# Substitutions in a nanobody designed against an acyl carrier protein

Target, acyl carrier protein from Flavobacteriaceae: MPEKNIQEIIQASFTKILGHDDFELKNETTAKDIDGWDSITHMMIINDIEEKLGIKFKLMDLMGLKNIEDLNHIISSKLG

Starting binder, a 112-residue nanobody: EVQLVESGGGLVQAGGSLRLSCVASGITIEGDLLAWYRQPPGNERDWVATIDDEGTAYADSVKGRFTVSRDNAKNTLYLQMNSLEPEDTATYYCWDMQRNIWGQGTLVTVSS

The target site comprised helical residues S39, I40, M43, M44, N47, E50, L59, M60 and L62, and loop residues K56, F57, K58 and M63. At the start, binder framework residues Y37, R45 and W102 gathered around target I40, while CDR3 reached target I40, M43, N47 and E50. CDR1 and CDR2 faced the stretch from target K56 to M63.

Structures and effects on binding were all computed rather than measured. Numbering is sequential along each chain, with no antibody scheme. Every substitution was made in the binder, and each step was compared with the template, the best design up to that point.

## Step 1: A57M

A57M was predicted to impair binding and was dropped. This CDR2 alanine had rested against target L59 and M63. Methionine may have been too long for the space, although the variant could not be placed reliably enough to tell.

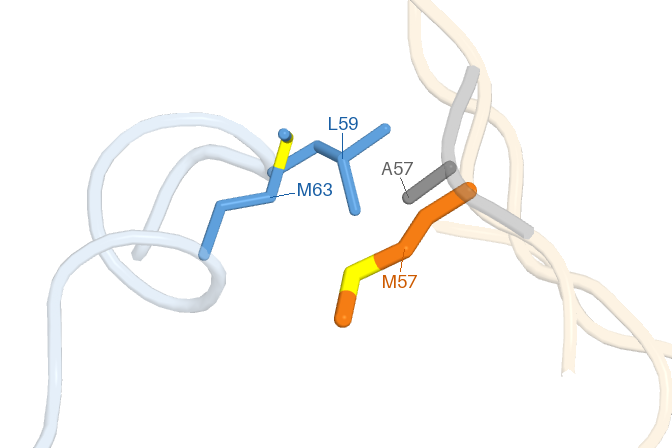
A57M beside target L59 and M63, with the old side chain gray, the new one orange and target residues blue. The close-ups each come from a single predicted structure, whose polar contacts are dashed; the text follows the consensus of the predictions, so the two can differ.

## Step 2: Q98R

Variant Q98R had higher predicted affinity than the template and replaced it. In CDR3, the glutamine had hydrogen-bonded to target E50. Arginine formed a salt bridge there and a hydrogen bond to the backbone of target F57, which apparently outweighed lying against the like charge of target K56. Elsewhere, binder E54 gained a salt bridge to target K58, and binder G31 lost its backbone hydrogen bond to target K56.

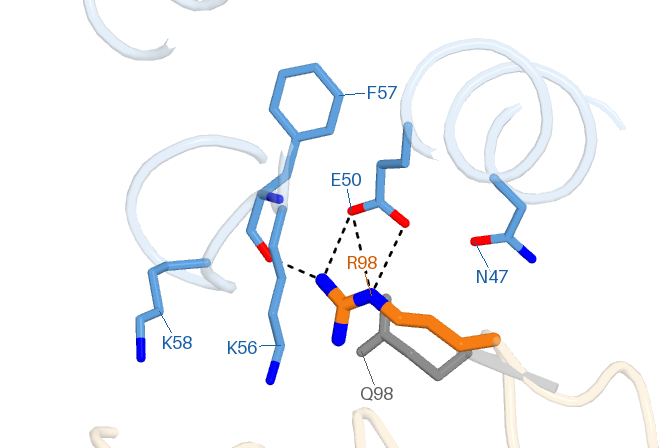
Q98R with target E50, K56 and F57.

## Step 3: N100Y

The N100Y variant was modelled to bind less strongly than the template and was set aside. The CDR3 asparagine had only grazed target M44. No dependable structure emerged for the tyrosine variant, leaving the cause unclear.

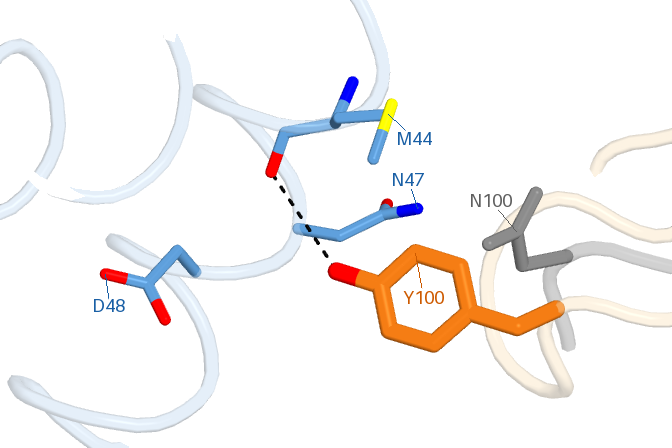
N100Y near target M44, N47 and D48.

## Step 4: R98W

With R98W, predicted affinity fell, so arginine stayed. Tryptophan still lay against target K56 and made a backbone hydrogen bond to target N47, but gave up the bonds to target E50 and F57. Binder Y37 also lost a hydrogen bond to target S39, binder E54 its salt bridge, and binder W95 its contact with target I40. The bulky, neutral ring may have shifted the whole interface.

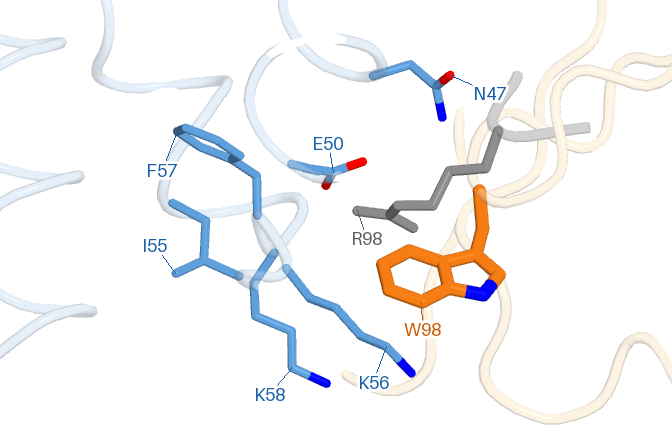
R98W among target N47, E50, K56 and F57.

## Step 5: D53P

D53P made little difference to predicted binding and was not carried forward. The CDR2 aspartate had formed a salt bridge with target K58, whereas proline made no lasting contact. That bridge appeared dispensable, perhaps because binder E54 engaged the same lysine.

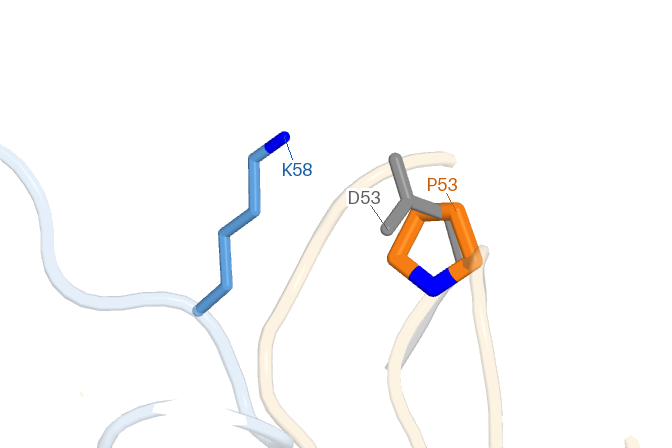
D53P beside target K58.

## Step 6: L33E

Variant L33E had far lower predicted affinity than the template and was discarded. The CDR1 leucine had sat against target L59, and the glutamate variant could not be positioned with confidence. Burying a charge against a hydrophobic side chain was a plausible cost.

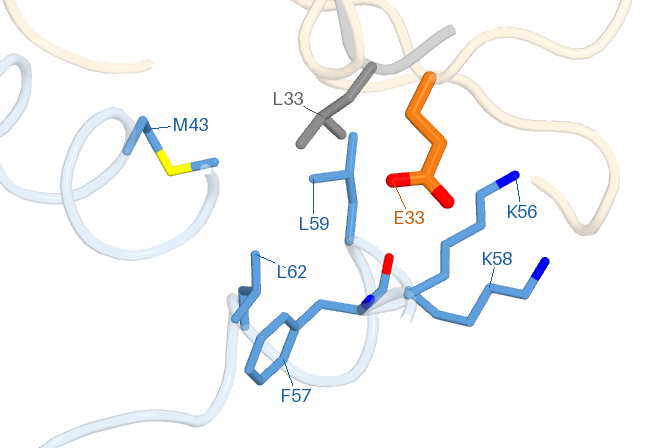
L33E with target M43, K58, L59 and L62.

## Step 7: W95M and R98I

The variant combining W95M and R98I was computed to bind far less strongly, and neither substitution was kept. Binder W95 had covered target I40, M43 and M44, while binder R98 had bonded to target E50 and F57. The variant's placement was uncertain. Losing a broad aromatic surface, a positive charge or both could have been responsible.

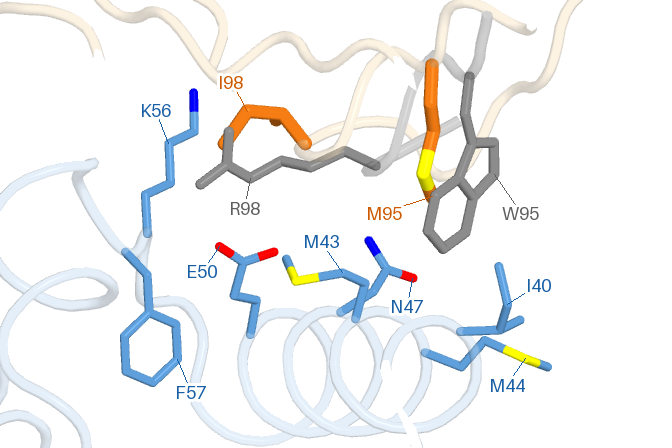
W95M and R98I with target I40, M43, M44, E50 and F57.

## Step 8: L33M and G55A

When the binder carried L33M and G55A, its expected affinity rose, and both entered the template. Where leucine had contacted target L59, methionine also reached target K58 and L62. In CDR2, glycine had scarcely met target L59, whereas alanine nestled against target L59 and M60. Binder D53 lost its salt bridge. Fuller nonpolar packing probably helped, but neither substitution was tested alone.

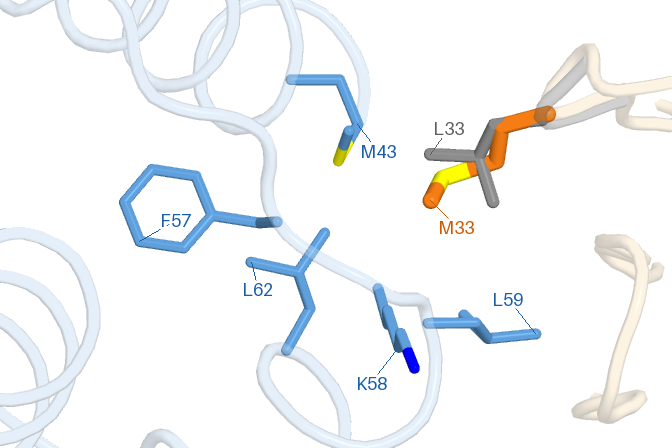
L33M beside target K58, L59 and L62.

## Step 9: N100Y

N100Y, tried on the updated template, was predicted to weaken binding and was left out. Unlike the asparagine, which only skimmed target M44, tyrosine lay against target M44 and N47, hydrogen-bonding to the backbone of the former and to the latter. These added contacts did not explain the decline.

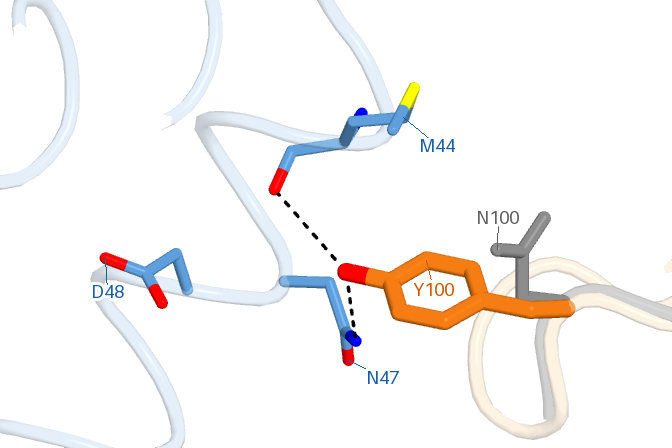
N100Y with target M44, N47 and D48.

## Step 10: A55K

For A55K, computed affinity was far below the template's, so alanine remained. Lysine kept the contact with target M60 but lost that with target L59. Binder E54 parted from target K58, although binder D53 regained its bridge there. A long, positive side chain probably suited neither the hydrophobic patch nor the nearby target lysine.

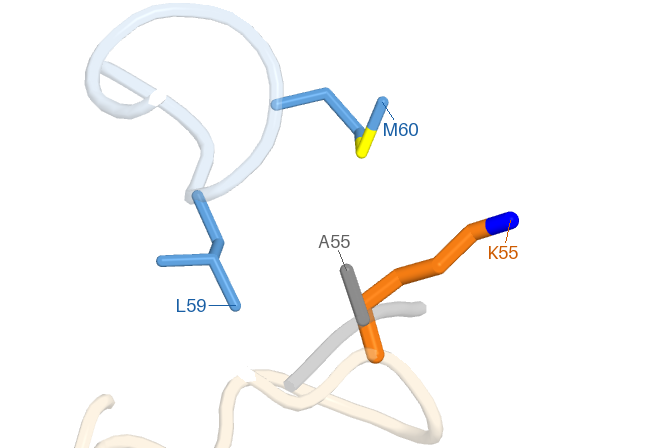
A55K beside target L59 and M60.

## Step 11: M33H and E54Q

The variant with M33H and E54Q was modelled to bind much more weakly and was rejected. Binder M33 had touched target K58, L59 and L62, and binder E54 had paired with target K58. No trustworthy arrangement was found for the variant. A polar ring among leucines and the loss of a negative charge were both plausible, inseparable causes.

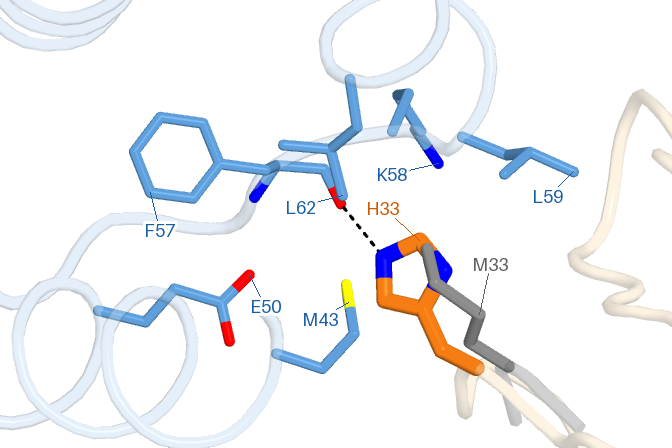
M33H with target K58, L59 and L62.

## Step 12: N100S

With N100S in the binder, predicted affinity dropped, and the template stood. A faint contact with target M44 gave way to a faint one with target N47. So small a difference offered no clear explanation.

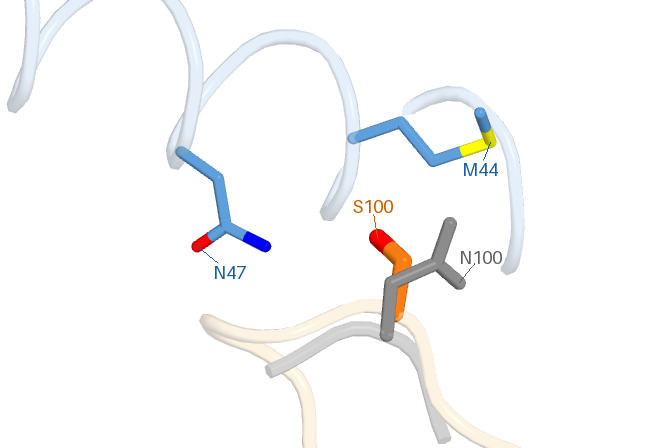
N100S near target M44 and N47.

## Step 13: M97I

M97I was predicted to improve binding greatly and was carried forward. Like methionine, the CDR3 isoleucine leaned on target M43 and hydrogen-bonded through its backbone to target N47. Elsewhere, binder M33 lost contact with target K58. The contacts did not account for the gain; the stiffer, branched side chain may have fitted more snugly or steadied the loop.

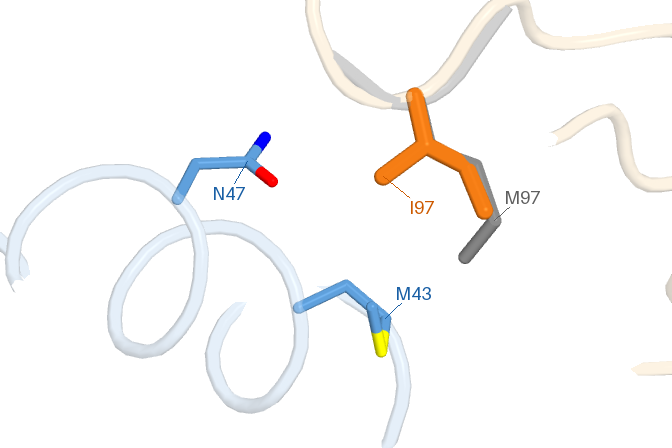
M97I beside target M43 and N47.

## Step 14: R98H

Variant R98H showed lower computed affinity than the template and was not adopted. Histidine stayed against target K56 and hydrogen-bonded to target N47 and E50, while binder D53 recovered its bridge to target K58. Shorter and mostly neutral, histidine lacked arginine's salt bridge to target E50 and its reach to the target F57 backbone, which probably mattered more.

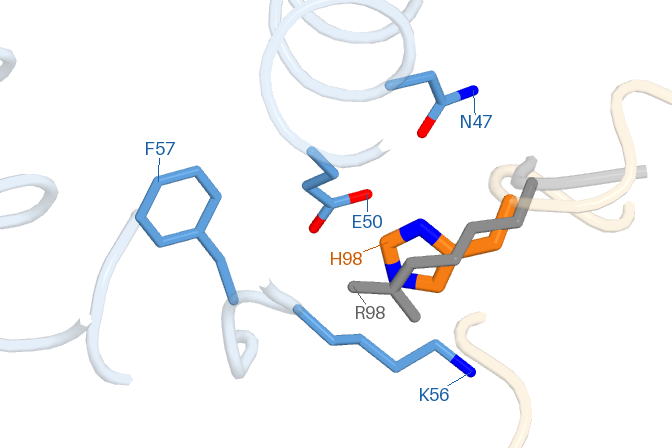
R98H among target N47, E50, K56 and F57.

## Step 15: D52N and E54Q

The variant bearing D52N and E54Q was predicted to bind far less strongly and was dropped. Binder D52 had touched target L59 and hydrogen-bonded to its backbone, while binder E54 had bridged to target K58. The new contacts could not be established. Because these amides roughly preserve shape, the result suggested that negative charge mattered at one or both positions.

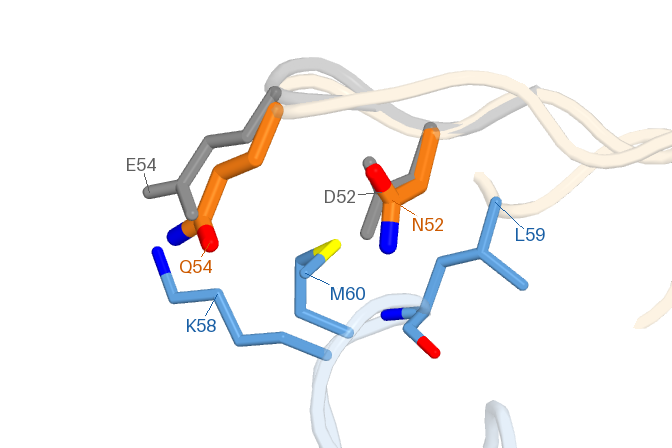
D52N and E54Q, overlaid on the earlier design's pose, with target K58, L59 and M60.

## Step 16: I97H

Once the binder carried I97H, its expected affinity fell sharply, so isoleucine was retained. Histidine preserved the old contacts, added packing against target I46 and N47, and hydrogen-bonded to target E50. However, binder W95 lost target I40 and M44, and binder R98 lost its bond to the target F57 backbone. The polar ring seemed to fit at its neighbours' expense.

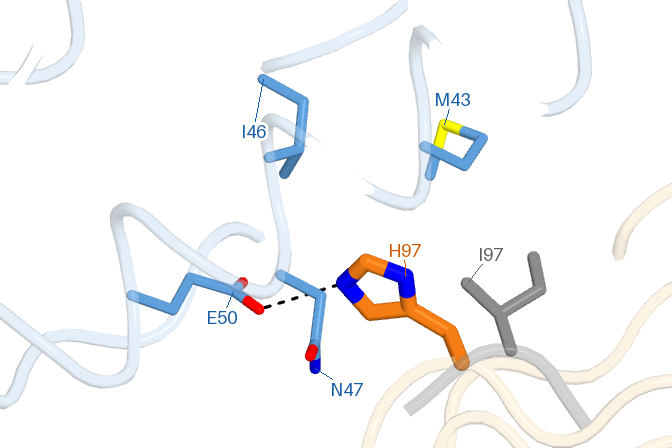
I97H with target M43, I46, N47 and E50.

## Step 17: D52K and A57V

Together, D52K and A57V were predicted to impair binding severely, and neither was kept. Valine maintained alanine's contacts with target L59 and M63, but lysine lost the backbone hydrogen bond and merely brushed target F57 and L59. Binder E54 disengaged from target K58, and binder R45 from target I40, though binder A55 gained contact with target L59 and binder R98 a backbone bond to target N47. Charge reversal near target K58 was a likely cause, but crowding by valine could not be excluded.

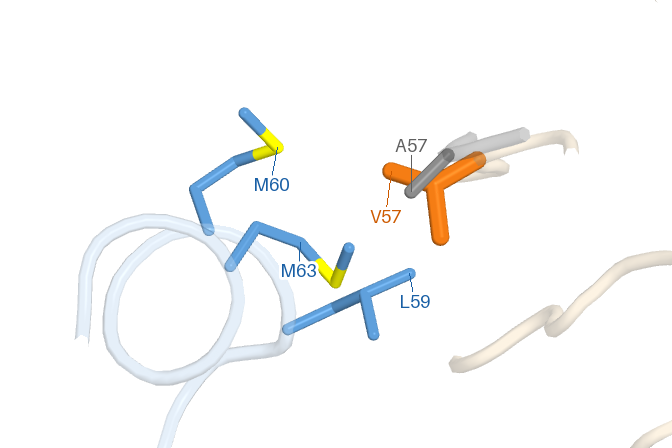
A57V beside target L59, M60 and M63.

## Step 18: I51V and T56V

For I51V with T56V, predicted affinity was similar to that of the template, which stayed unchanged. Before and after, both CDR2 positions only grazed target L59, with position 56 also skimming target M63. Their marginal role probably explained the tolerance, although binder A57 lost its contact with target L59.

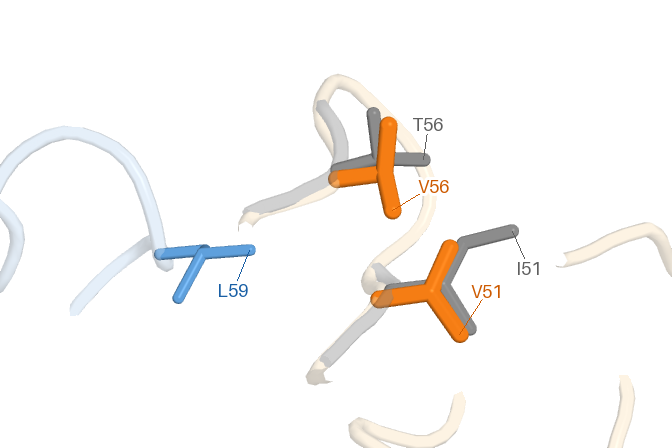
I51V and T56V near target L59.

## Step 19: D52L and A55M

The variant with D52L and A55M was computed to bind much less strongly and was discarded. Leucine still touched target L59 but could not hydrogen-bond to its backbone, and methionine met target L59 where alanine had met target M60. Binder M33 lost target L59, and binder E54 lost target K58. The missing carboxylate, the added bulk or both may have unseated CDR2.

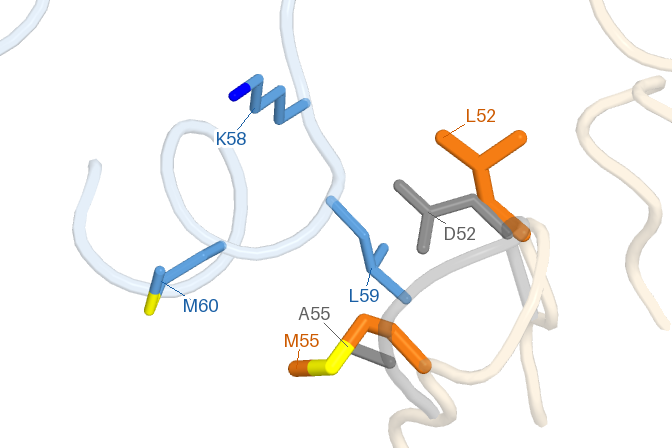
D52L and A55M with target K58, L59 and M60.

## The design with L33M, G55A, M97I and Q98R

The best design overall carried these four substitutions. It was predicted to bind far more strongly than the starting nanobody, through a confidently modelled interface.

Final sequence: EVQLVESGGGLVQAGGSLRLSCVASGITIEGDMLAWYRQPPGNERDWVATIDDEATAYADSVKGRFTVSRDNAKNTLYLQMNSLEPEDTATYYCWDIRRNIWGQGTLVTVSS

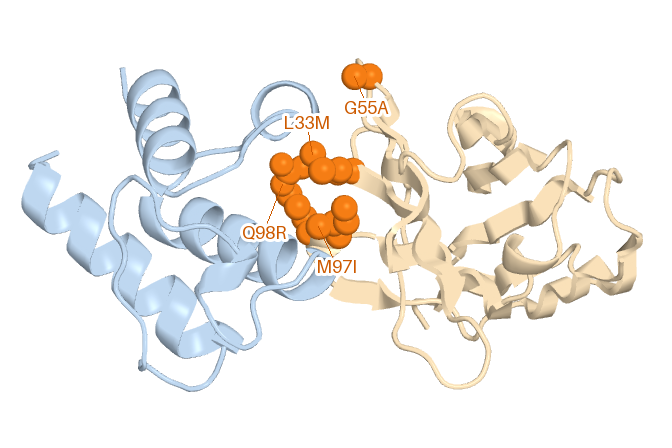
The whole final complex, with the target pale blue, the binder pale orange and the side chains changed by L33M, G55A, M97I and Q98R as orange spheres.

## What the predictions favored

Around target I40, M43 and M44, the predictions favored hydrophobic cover from binder W95 and a branched aliphatic residue at binder position 97, where isoleucine brought the only large gain from a single step. Binder Y37, R45 and W102 also contacted target I40 but were never varied. At binder position 98, arginine was preferred to glutamine, tryptophan and histidine, probably because it could both pair with target E50 and reach the target F57 backbone.

Around target L59, the favored arrangement was a flexible nonpolar residue at binder position 33 and small alanines at 55 and 57. Beside them, binder D52 bonded to the target L59 backbone and binder E54 paired with target K58. Every variant that replaced either acid fared far worse, though each carried a second substitution. Binder positions 51, 53 and 56 tolerated the changes tried, while position 100 preferred asparagine to tyrosine or serine for unclear reasons.

The predictions argued against charge at binder positions 33 and 55, long side chains at 55 and 57, a polar ring at 97, and removal of the positive charge at 98. Extra contacts alone were a poor guide, particularly when neighbouring residues lost theirs.